# Binder Changes on a Truncated Hemoglobin, Trial by Trial

Target, a group 1 truncated hemoglobin from Rhodospirillales: MAQTLFHRVGGFAAVSGIVMDFYDRILDSEKAGDFFDGVDVDKMIDHQTRFISSMMGGPSAHTDEQLRRSHANLKIDGGSFDEMIDILCATLKDHNLDSEDIAIVRREYESRRSLIVVDLG

Starting binder, a minibinder of 80 residues: MTLEESKEALEELKDDVEEVLEEKAEAEDEEDEEEIEEKKHSFFYSLMALFFSIIMNLSKDDKKELKDIFVEVMNLILKI

Computed backbone of the complex, before any changes:
């Protein structure tokens, strides 16, 4: 029955709702300004839905080598990475995921921290 | 990240995405397409992390200087 978080939350439809809310929160940020003006938002939401679904155990495969190869020299600070994760986790909580399920998604994001964050700040 | 470091990161990511777009145009089977989708996920993840670095660390004027290339790179990734 409870095979993956993806199935437990309700599949692509449920994840899409979470993703829309996540981007609503980002876009309401004064810091974000109009950075997404001109972005194909429908495609962005669709892609993010598939990306988050894969973190929940849905269909997808990835390799850490491909991420590492593509982005070896990014100098992303830990605080900015934390802000991204914190917004996502707050969104998940508001969509009624419990702390155990939120930890699944957080761990997937955290496993990728060392691949892109180069400073300790 | 400085403004210059952010520009370099976006340009490097753009070059990598353009290379994958060429790989996609040449893809012949489901294994190639799956590998390309993995790269798309990785680029998107990295671009969102870079976006947060930009909005948290750079001045309003510096952010304006980066917006056009950010939007360009995002839309290229979404084409994959």
């Amino acid at each position: 029955m409870a095979q993956t978080l993806f199935h437990r939350v309700g599949g692509f439809a449920a994840v899409s709702g979470i993703v829309m809310d996540f981007y609503d929160r980002i876009l309401d940020s004064e810091k974000a300004g109009d950075f997404f003006d001109g972005v194909d938002v429908d495609k962005m939401i669709d892609h993010q839905t598939r990306f988050i679904s894969s973190m929940m155990g849905g269909p997808s495969a990835h390799t850490d080598e491909q991420l590492r190869r593509s982005h070896a020299n990014l100098k992303i600070d830990g605080g900015s990475f934390d802000e991204m994760i914190d917004i996502l986790c707050a969104t998940l909580k508001d969509h009624n995921l419990d702390s155990e399920d939120i930890a699944i998604v957080r761990r997937e994001y955290e496993s990728r921290r060392s691949l892109i964050v180069v400073d300790l700040g | 990240m400085t403004l210059e470091e952010s520009k370099e990161a976006l340009e490097e990511l753009k070059d990598d995405v353009e290379e994958v777009l060429e790989e996609k145009a040449e893809a012949e089977d489901e294994e190639d397409e799956e590998e390309i989708e993995e790269k798309k996920h990785s680029f998107f993840y990295s671009l969102m992390a870079l976006f947060f670095s930009i909005i948290m660390n750079l001045s309003k004027d510096d952010k304006k200087e980066l917006k056009d290339i950010f939007v360009e790179v995002m839309n290229l990734i979404l084409k994959i």

## The site

No laboratory measurements stand behind this account: structures and binding effects alike are computational predictions.

The binder is a bundle of three helices. Helix 2 runs through the middle of the modelled interface. Its Y45 sits among the target's F51, L67, F81, Y109, R112 and I116, while F51 and F52 of the binder reach a greasy patch that includes the target's I26, F35, F36 and M84. Helix 3 covers F35, F36 and the loop from G38 to D40. Helix 1 lies at the edge, where E5 forms a salt bridge with the target's K75.

Each trial changes the current lead, meaning the best design so far. When several changes arrive together, the result belongs to the set.

## Trial 1: K to Q at 40, H to I at 41, F to Y at 43, F to V at 51

Do these four changes in helix 2 make a better binder than the starting design?

Prediction: the set is inferior by the score, so the start remains the current lead. Q40 gains a hydrogen bond to the target's H47, but I41 loses the one H41 made there and shifts to H62 and L67. Y43 only grazes S70, and V51 keeps F35 and F36 while losing I26 and A32. A likely factor is that I41 puts a greasy side chain where a polar one had a partner.

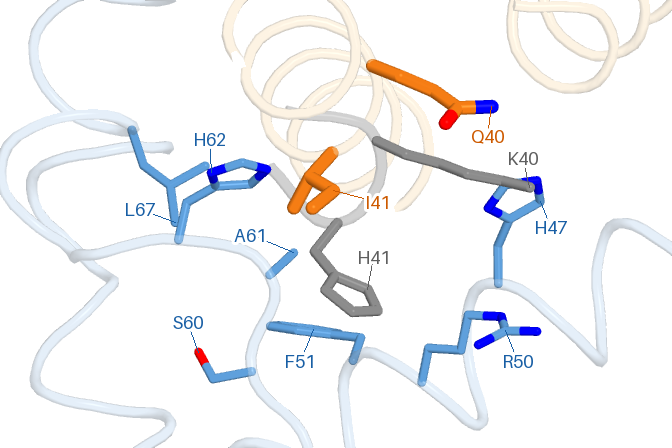
The changes H to I at position 41 and K to Q at position 40, with the old side chain gray, the new one orange and target residues including H47, R50, F51, H62 and L67 blue. These views use one predicted model apiece and draw its polar contacts as dashes; a bond that most other predictions lack is treated as absent in the text.

## Trial 2: F to I at 52, M to V at 56

What happens when two large side chains of helix 2 become smaller, branched ones?

Prediction: the modelled interface deteriorates, and the current lead stays unchanged. I52 still meets the target's I26, S80, E83 and M84 but no longer I87. V56 loses G79 and S80, and has only a marginal contact with E83. Less side-chain surface probably means less packing. Nearby, N57 also loses its hydrogen bonds to D77 and S80.

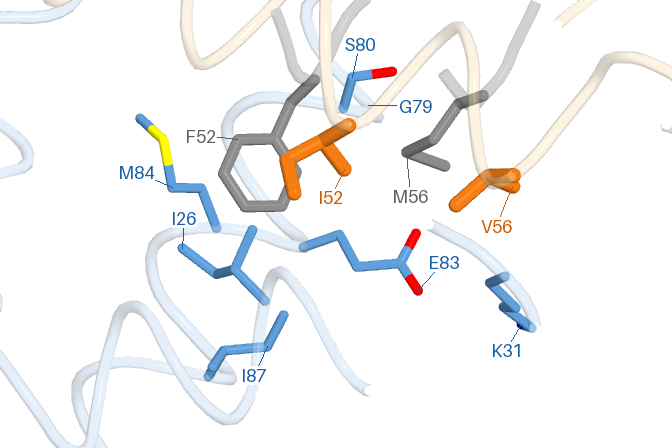
The changes F to I at position 52 and M to V at position 56, near the target's I26, S80, E83, M84 and I87.

## Trial 3: L to R at 50, K to L at 63

Can helix 2 take a charge at 50 while helix 3 gives one up at 63?

Prediction: this pair is far inferior by the score and is not carried forward. In the current lead, L50 packs against the target's I76, and K63 hydrogen-bonds to the backbone of K31 while touching F35. The variant's placement is too uncertain to read new contacts from. Charge at a greasy contact may be part of the trouble, but the pair cannot be separated.

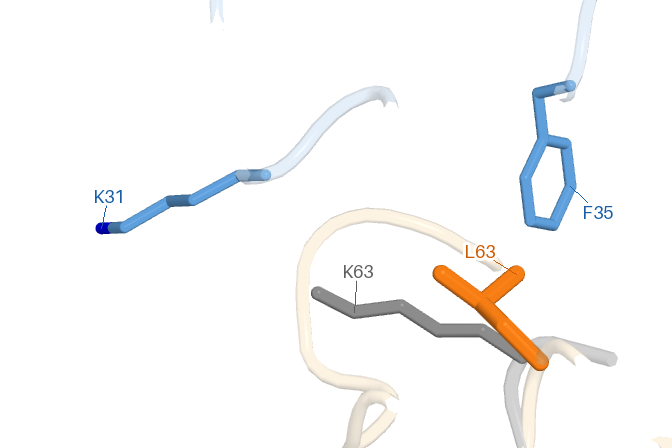
The change K to L at position 63, laid onto the earlier design's pose, near the target's K31 and F35.

## Trial 4: H to D at 41, Y to F at 45, M to N at 56, K to R at 63

Does this mix of three helix 2 changes and one helix 3 change help?

Prediction: it is superior by the score, and all four changes enter the current lead. D41 keeps the hydrogen bond to the target's H47. F45 loses the bond to the backbone of Y109 and the contact with L67, yet still packs against F51, F81, Y109, R112 and I116, and adds M84. N56 hydrogen-bonds to K31, S80 and E83, where M56 had only packing. R63 touches K31 and F35 lightly. Polar N56 plausibly suits these polar neighbors, though no single change can claim the gain.

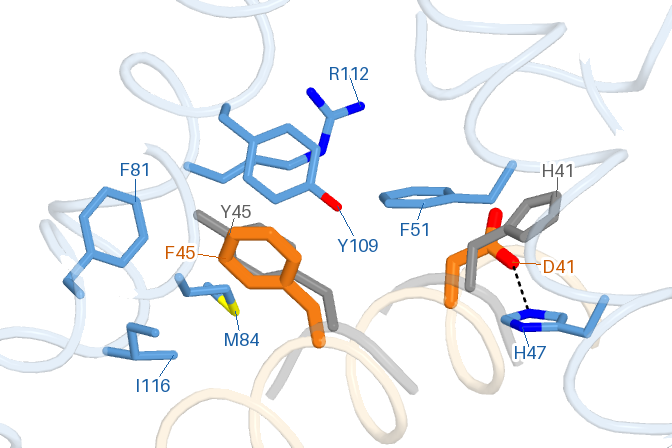
The changes Y to F at position 45 and H to D at position 41, near the target's H47, F51, F81, M84, Y109, R112 and I116.

## Trial 5: E to D at 35, F to I at 44

How does the current lead respond to a shorter acid at 35 and a smaller greasy residue at 44?

Prediction: the result is inferior by the score, and both changes are dropped. E35 has no steady partner, and D35 merely brushes the target's Q66. F44 packs against Y23, M44, H47 and Q48, whereas I44 holds only H47 and Q48. The loss of aromatic bulk at 44 is a reasonable suspect.

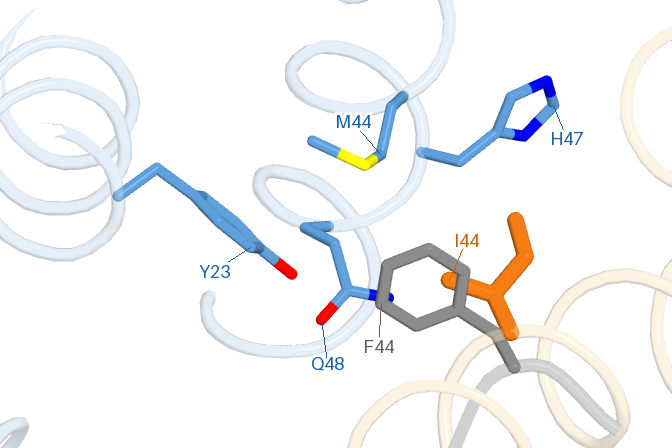
The change F to I at position 44, near the target's Y23, M44, H47 and Q48.

## Trial 6: F to Y at 45, F to R at 51, S to Q at 53, N to P at 56

What do four more changes along helix 2 do?

Prediction: the modelled interface deteriorates badly, and none of the four is kept. Y45 hydrogen-bonds to the target's Q48 but loses F81 and R112. R51 bonds to the backbone of I26 and keeps F35, but loses A32 and F36. Q53 gains bonds to the backbone of K75 and D77, while P56 loses every contact N56 made. Charged R51 probably fits poorly in this greasy patch.

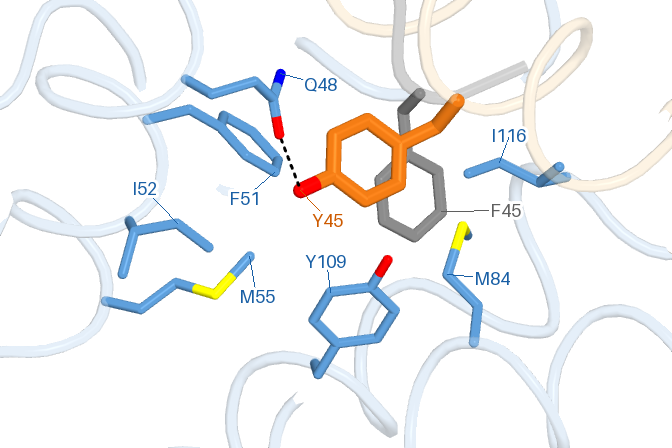
The change F to Y at position 45, near the target's Q48, F51, M84, Y109 and I116.

## Trial 7: D to E at 16, K to D at 79

Does a longer acid on helix 1, with a reversed charge near the end of helix 3, shift the balance?

Prediction: the score barely moves, and the current lead stands. E16 keeps the hydrogen bond and packing that D16 has with the target's H71. D79 forms a salt bridge with K43, where K79 had no steady contact, but N56 loses its bond to K31. The gain and the loss may roughly cancel.

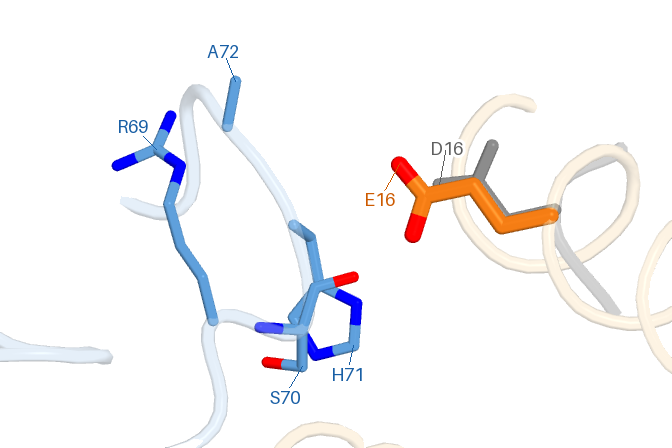
The change D to E at position 16, near the target's R69, S70, H71 and A72.

## Trial 8: D to E at 15, D to E at 16

What if two neighboring acids on helix 1 both grow longer?

Prediction: the variant is level with the current lead, which is retained. Position 15 has no steady target contact before or after. E16 still packs against the target's H71, but its hydrogen bond moves to the backbone of A72. Charge is unchanged at both positions, which fits the flat result.

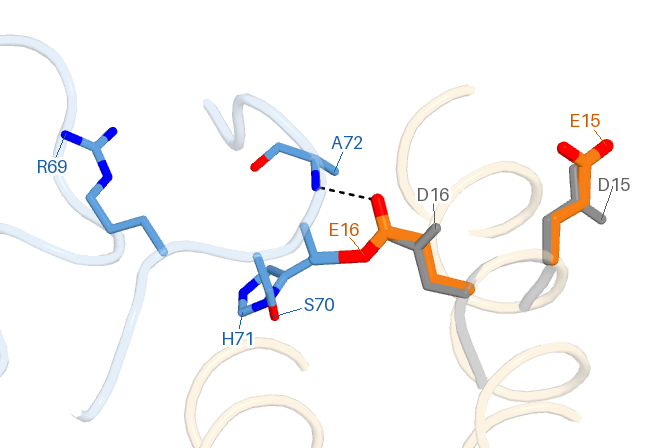
The changes D to E at positions 16 and 15, near the target's R69, S70, H71 and A72.

## Trial 9: A to F at 9, S to W at 53

Do two big aromatic residues, one on helix 1 and one on helix 2, earn their place?

Prediction: there is no real difference by the score, so neither is adopted. F9 packs firmly against the target's L74, which A9 only skims. W53 keeps I76, and its backbone bonds to S80. Meanwhile A49 and L50 lose I76, and N56 loses its bond to S80. New packing may be offset by these losses.

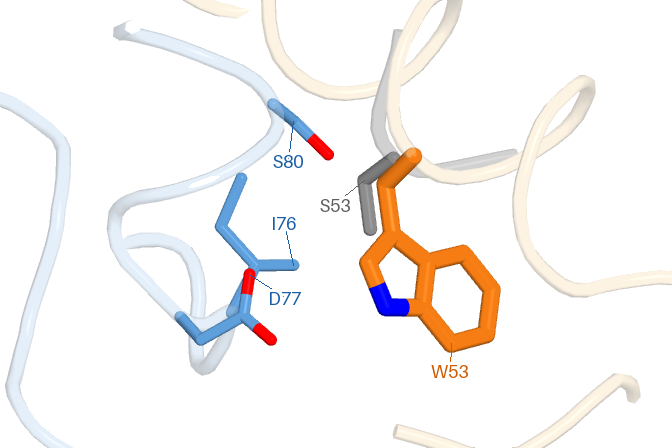
The change S to W at position 53, near the target's I76, D77 and S80.

## Trial 10: M to D at 1, D to L at 16, D to F at 41, L to V at 78

How does a set that swaps polar for greasy at two positions, and greasy for polar at another, fare?

Prediction: inferior by the score, with the current lead untouched. D1 loses the target's K75, and L16 loses H71. F41 gives up the hydrogen bond to H47 and packs against R50 and F51. V78 keeps K43 and M44 but not D40. Replacing an acid with a greasy ring beside positively charged R50 is a plausible cost.

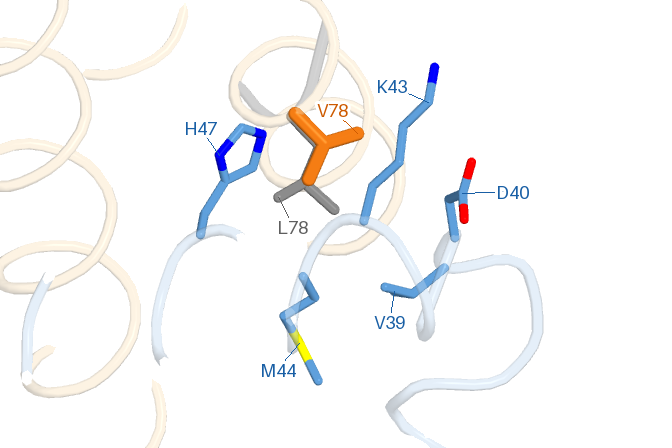
The change L to V at position 78, near the target's V39, D40, K43, M44 and H47.

## Trial 11: A to L at 49, S to Q at 53

Is there room for two larger side chains on helix 2?

Prediction: the modelled interface deteriorates, and A49 and S53 remain. Yet L49 adds the target's M84 to its I76 contact, and Q53 gains hydrogen bonds to the backbone of K75 and D77. D16 does lose its bond to H71, but on the whole the contacts do not explain the decline.

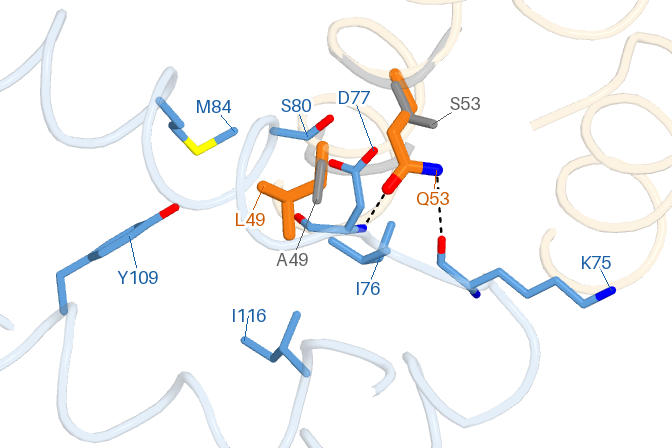
The changes S to Q at position 53 and A to L at position 49, near the target's K75, I76, D77, S80 and M84.

## Trial 12: F to L at 51, V to I at 71

What follows from reshaping two greasy contacts, one on helix 2 and one on helix 3?

Prediction: the two designs are about equal by the score, and the current lead is kept. L51 holds the target's F35 and F36 but loses I26 and A32. I71 keeps G38 and V39 while adding F35 and D37. Both positions stay nonpolar, which may be why little changes.

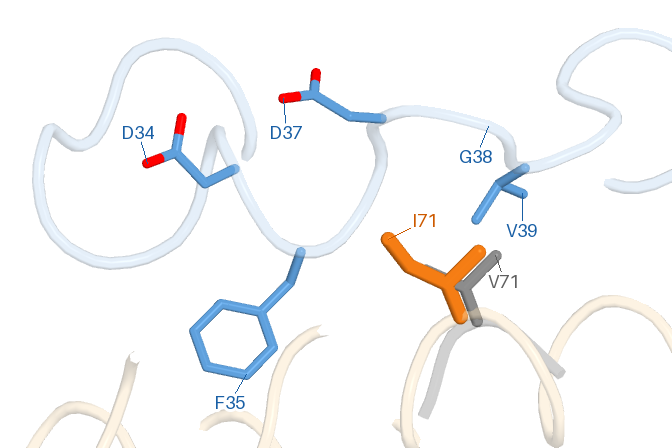
The change V to I at position 71, near the target's D34, F35, D37, G38 and V39.

## Trial 13: L to M at 13, F to W at 51, I to L at 55, F to L at 70

Can the greasy contacts be rearranged across all three helices?

Prediction: the rearranged design is inferior by the score, and nothing carries over. M13 loses a faint contact with the target's H71. W51 keeps I26 and F35 but loses A32 and F36. L55 adds A32 to K31, while L70 keeps F35 and loses F36. Weaker cover over F36 could contribute, since L70 is smaller than F70.

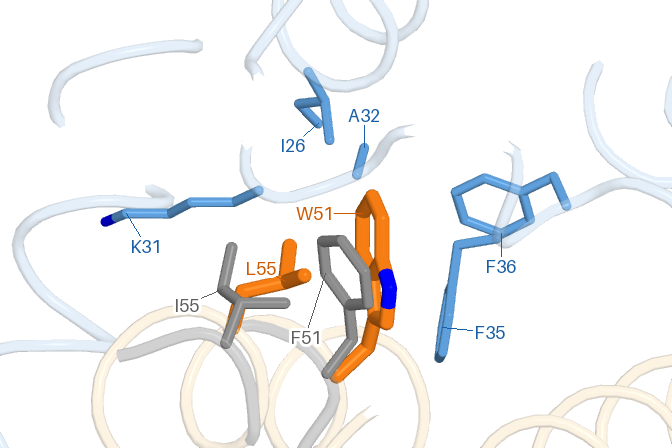
The changes F to W at position 51 and I to L at position 55, near the target's I26, K31, A32, F35 and F36.

## Trial 14: F to Y at 44, M to Y at 74

Do tyrosines on helices 2 and 3 serve this surface?

Prediction: far inferior by the score; F44 and M74 stay. Y44 keeps the target's M44 and H47 but loses Y23 and Q48. Y74 loses F36, though it adds D40 and M44 and hydrogen-bonds to the backbone of D40. The added polarity may suit the greasy parts of this surface poorly, but the new contacts alone would not foretell so large a drop.

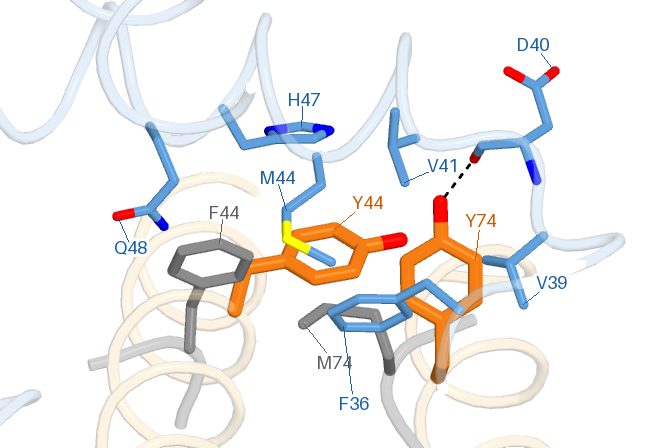
The changes F to Y at position 44 and M to Y at position 74, near the target's F36, V39, D40, M44, H47 and Q48.

## Trial 15: V to A at 17, K to Y at 67

What does a tyrosine do at 67 on helix 3, with a trimmed residue at 17 on helix 1?

Prediction: the modelled interface improves, and both changes join the current lead. Position 17 has no steady target contact either way. K67 packs against the target's D34 and F35; Y67 keeps both, adds G33 and hydrogen-bonds to the backbone of D34. An aromatic ring beside F35 is a likely benefit.

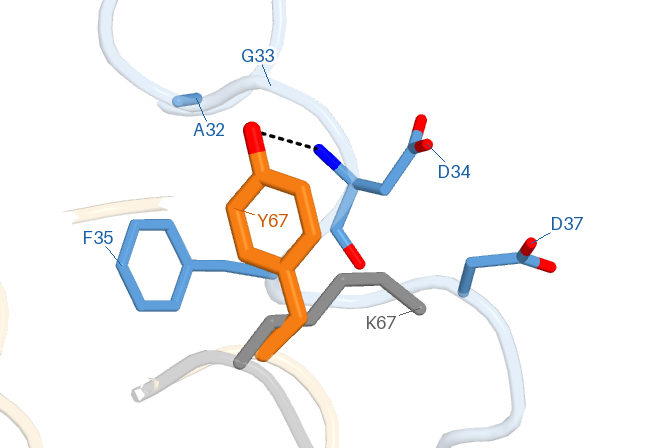
The change K to Y at position 67, near the target's A32, G33, D34, F35 and D37.

## Trial 16: E to Y at 5, E to K at 37

Can the binder exchange two acids, on helices 1 and 2, for a tyrosine and a lysine?

Prediction: yes, it is superior by the score, and Y5 and K37 are carried forward. Y5 replaces a salt bridge to the target's K75 with packing on that residue and a hydrogen bond to its backbone. K37 gives up a salt bridge with R50 and packs against H62. Y5's larger surface may help; the contacts do not show why losing E37 should.

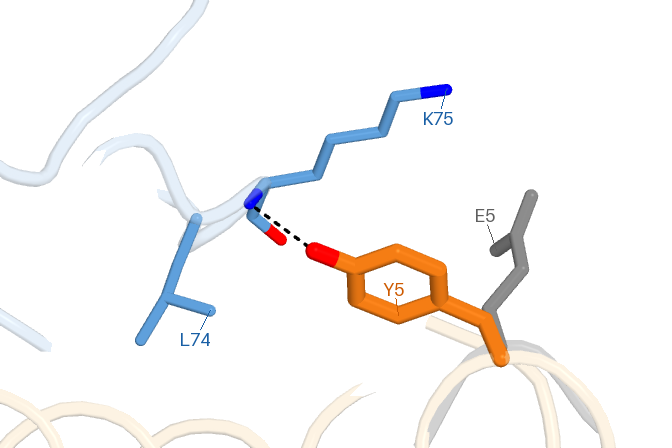
The change E to Y at position 5, near the target's L74 and K75.

## Trial 17: Y to F at 5, M to I at 48

Does the new tyrosine need its hydroxyl, and can M48 be branched?

Prediction: the score is essentially unchanged, and the current lead keeps Y5 and M48. F5 loses the hydrogen bond to the backbone of the target's K75 but still packs there and adds L74. I48 holds Y23 and F36 and gains M84. Greasy contact is preserved at both positions, consistent with a tie.

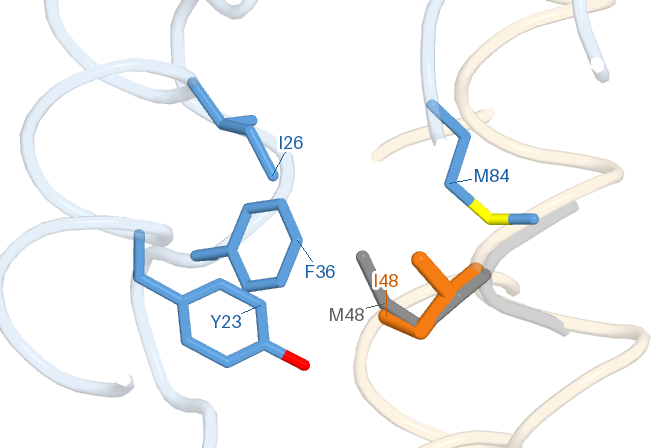
The change M to I at position 48, near the target's Y23, I26, F36 and M84.

## Trial 18: D to H at 16, I to Y at 55, M to I at 74, L to G at 78

How much does the current lead depend on these four positions across the three helices?

Prediction: the variant is far inferior by the score, and all four changes are rejected. H16 trades the target's H71 for a slight touch on S70. Y55 keeps K31 but loses F35, I74 still packs against V39, and G78 loses both K43 and M44. Glycine has no side chain to pack with, a probable part of the loss.

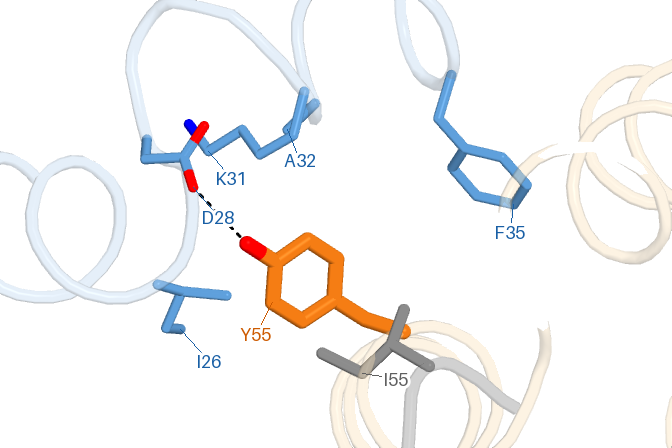
The change I to Y at position 55, near the target's I26, D28, K31, A32 and F35.

## Trial 19: F to Y at 45, Y to K at 67

What if positions 45 and 67 return to their starting residues?

Prediction: the modelled interface deteriorates, so F45 and Y67 stay. Y45 keeps all of F45's target contacts and regains a hydrogen bond to the backbone of Y109. K67 still packs against D34 and F35 but loses G33 and the bond to the backbone of D34. Losing the aromatic ring at 67 is the likelier cost, although the pair is not separated.

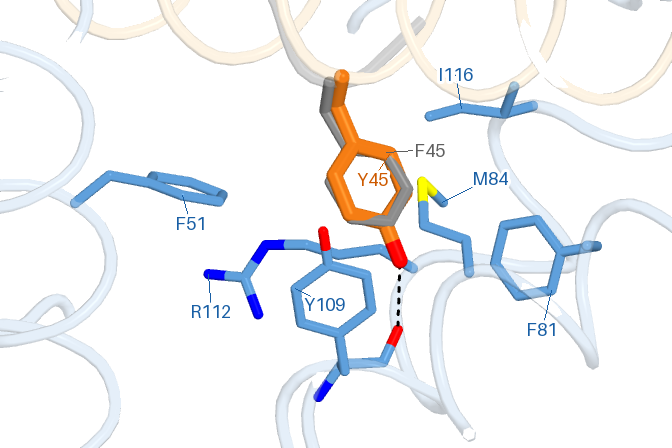
The change F to Y at position 45, near the target's F51, F81, M84, Y109, R112 and I116.

## The best design

The best design is the lead set in trial 16. It carries Y5, A17, K37, D41, F45, N56, R63 and Y67, and is far superior to the start by the score. Its modelled interface is confident, but whether it binds in reality is unknown.

Final binder: MTLEYSKEALEELKDDAEEVLEEKAEAEDEEDEEEIKEKKDSFFFSLMALFFSIINNLSKDDRKELYDIFVEVMNLILKI

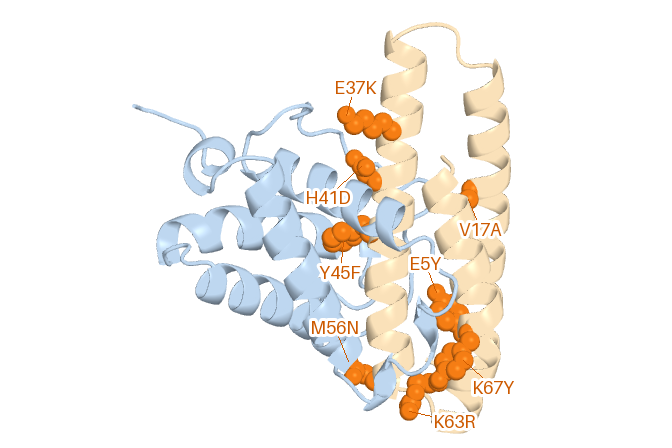
The whole final complex, with the target pale blue, the binder pale orange and the side chains that differ from the start shown as orange spheres.

## What this target wants from a binder

The predictions favor a greasy core on helix 2. F44, F45, F51 and F52 cover the target's surface from M44 and F51 across to F35 and M84. At 51, leucine holds level alongside a second change, while valine, arginine and tryptophan all appear in losing sets. Smaller or more polar replacements at 44 lose too, always with a companion change. At 45, phenylalanine arrives with an improvement and tyrosine returns only in losing sets, but its own effect is never isolated.

Helix 3 is predicted to do best with Y67 beside D34 and F35, supported by F70, M74 and L78. Cutting back L78 accompanies losses twice. N75, never changed, hydrogen-bonds to the backbone of G38 and D40 and looks worth keeping.

Polar side chains suit the rim. D41 belongs to an improving set, while isoleucine and phenylalanine there belong to losing ones. N56 can bond with S80 and E83; valine and proline in its place accompany losses. At 16 either acid holds level, whereas leucine and histidine come with declines. Position 5 favors an aromatic residue over K75, with or without the hydroxyl.

The predictions advise against charge in the greasy patch around F35, and against trimming the large side chains that fill it. They also caution against counting contacts: several variants gain hydrogen bonds and still fall behind. Because nearly every trial combines changes, these lessons are best held as leanings, to be tested one position at a time.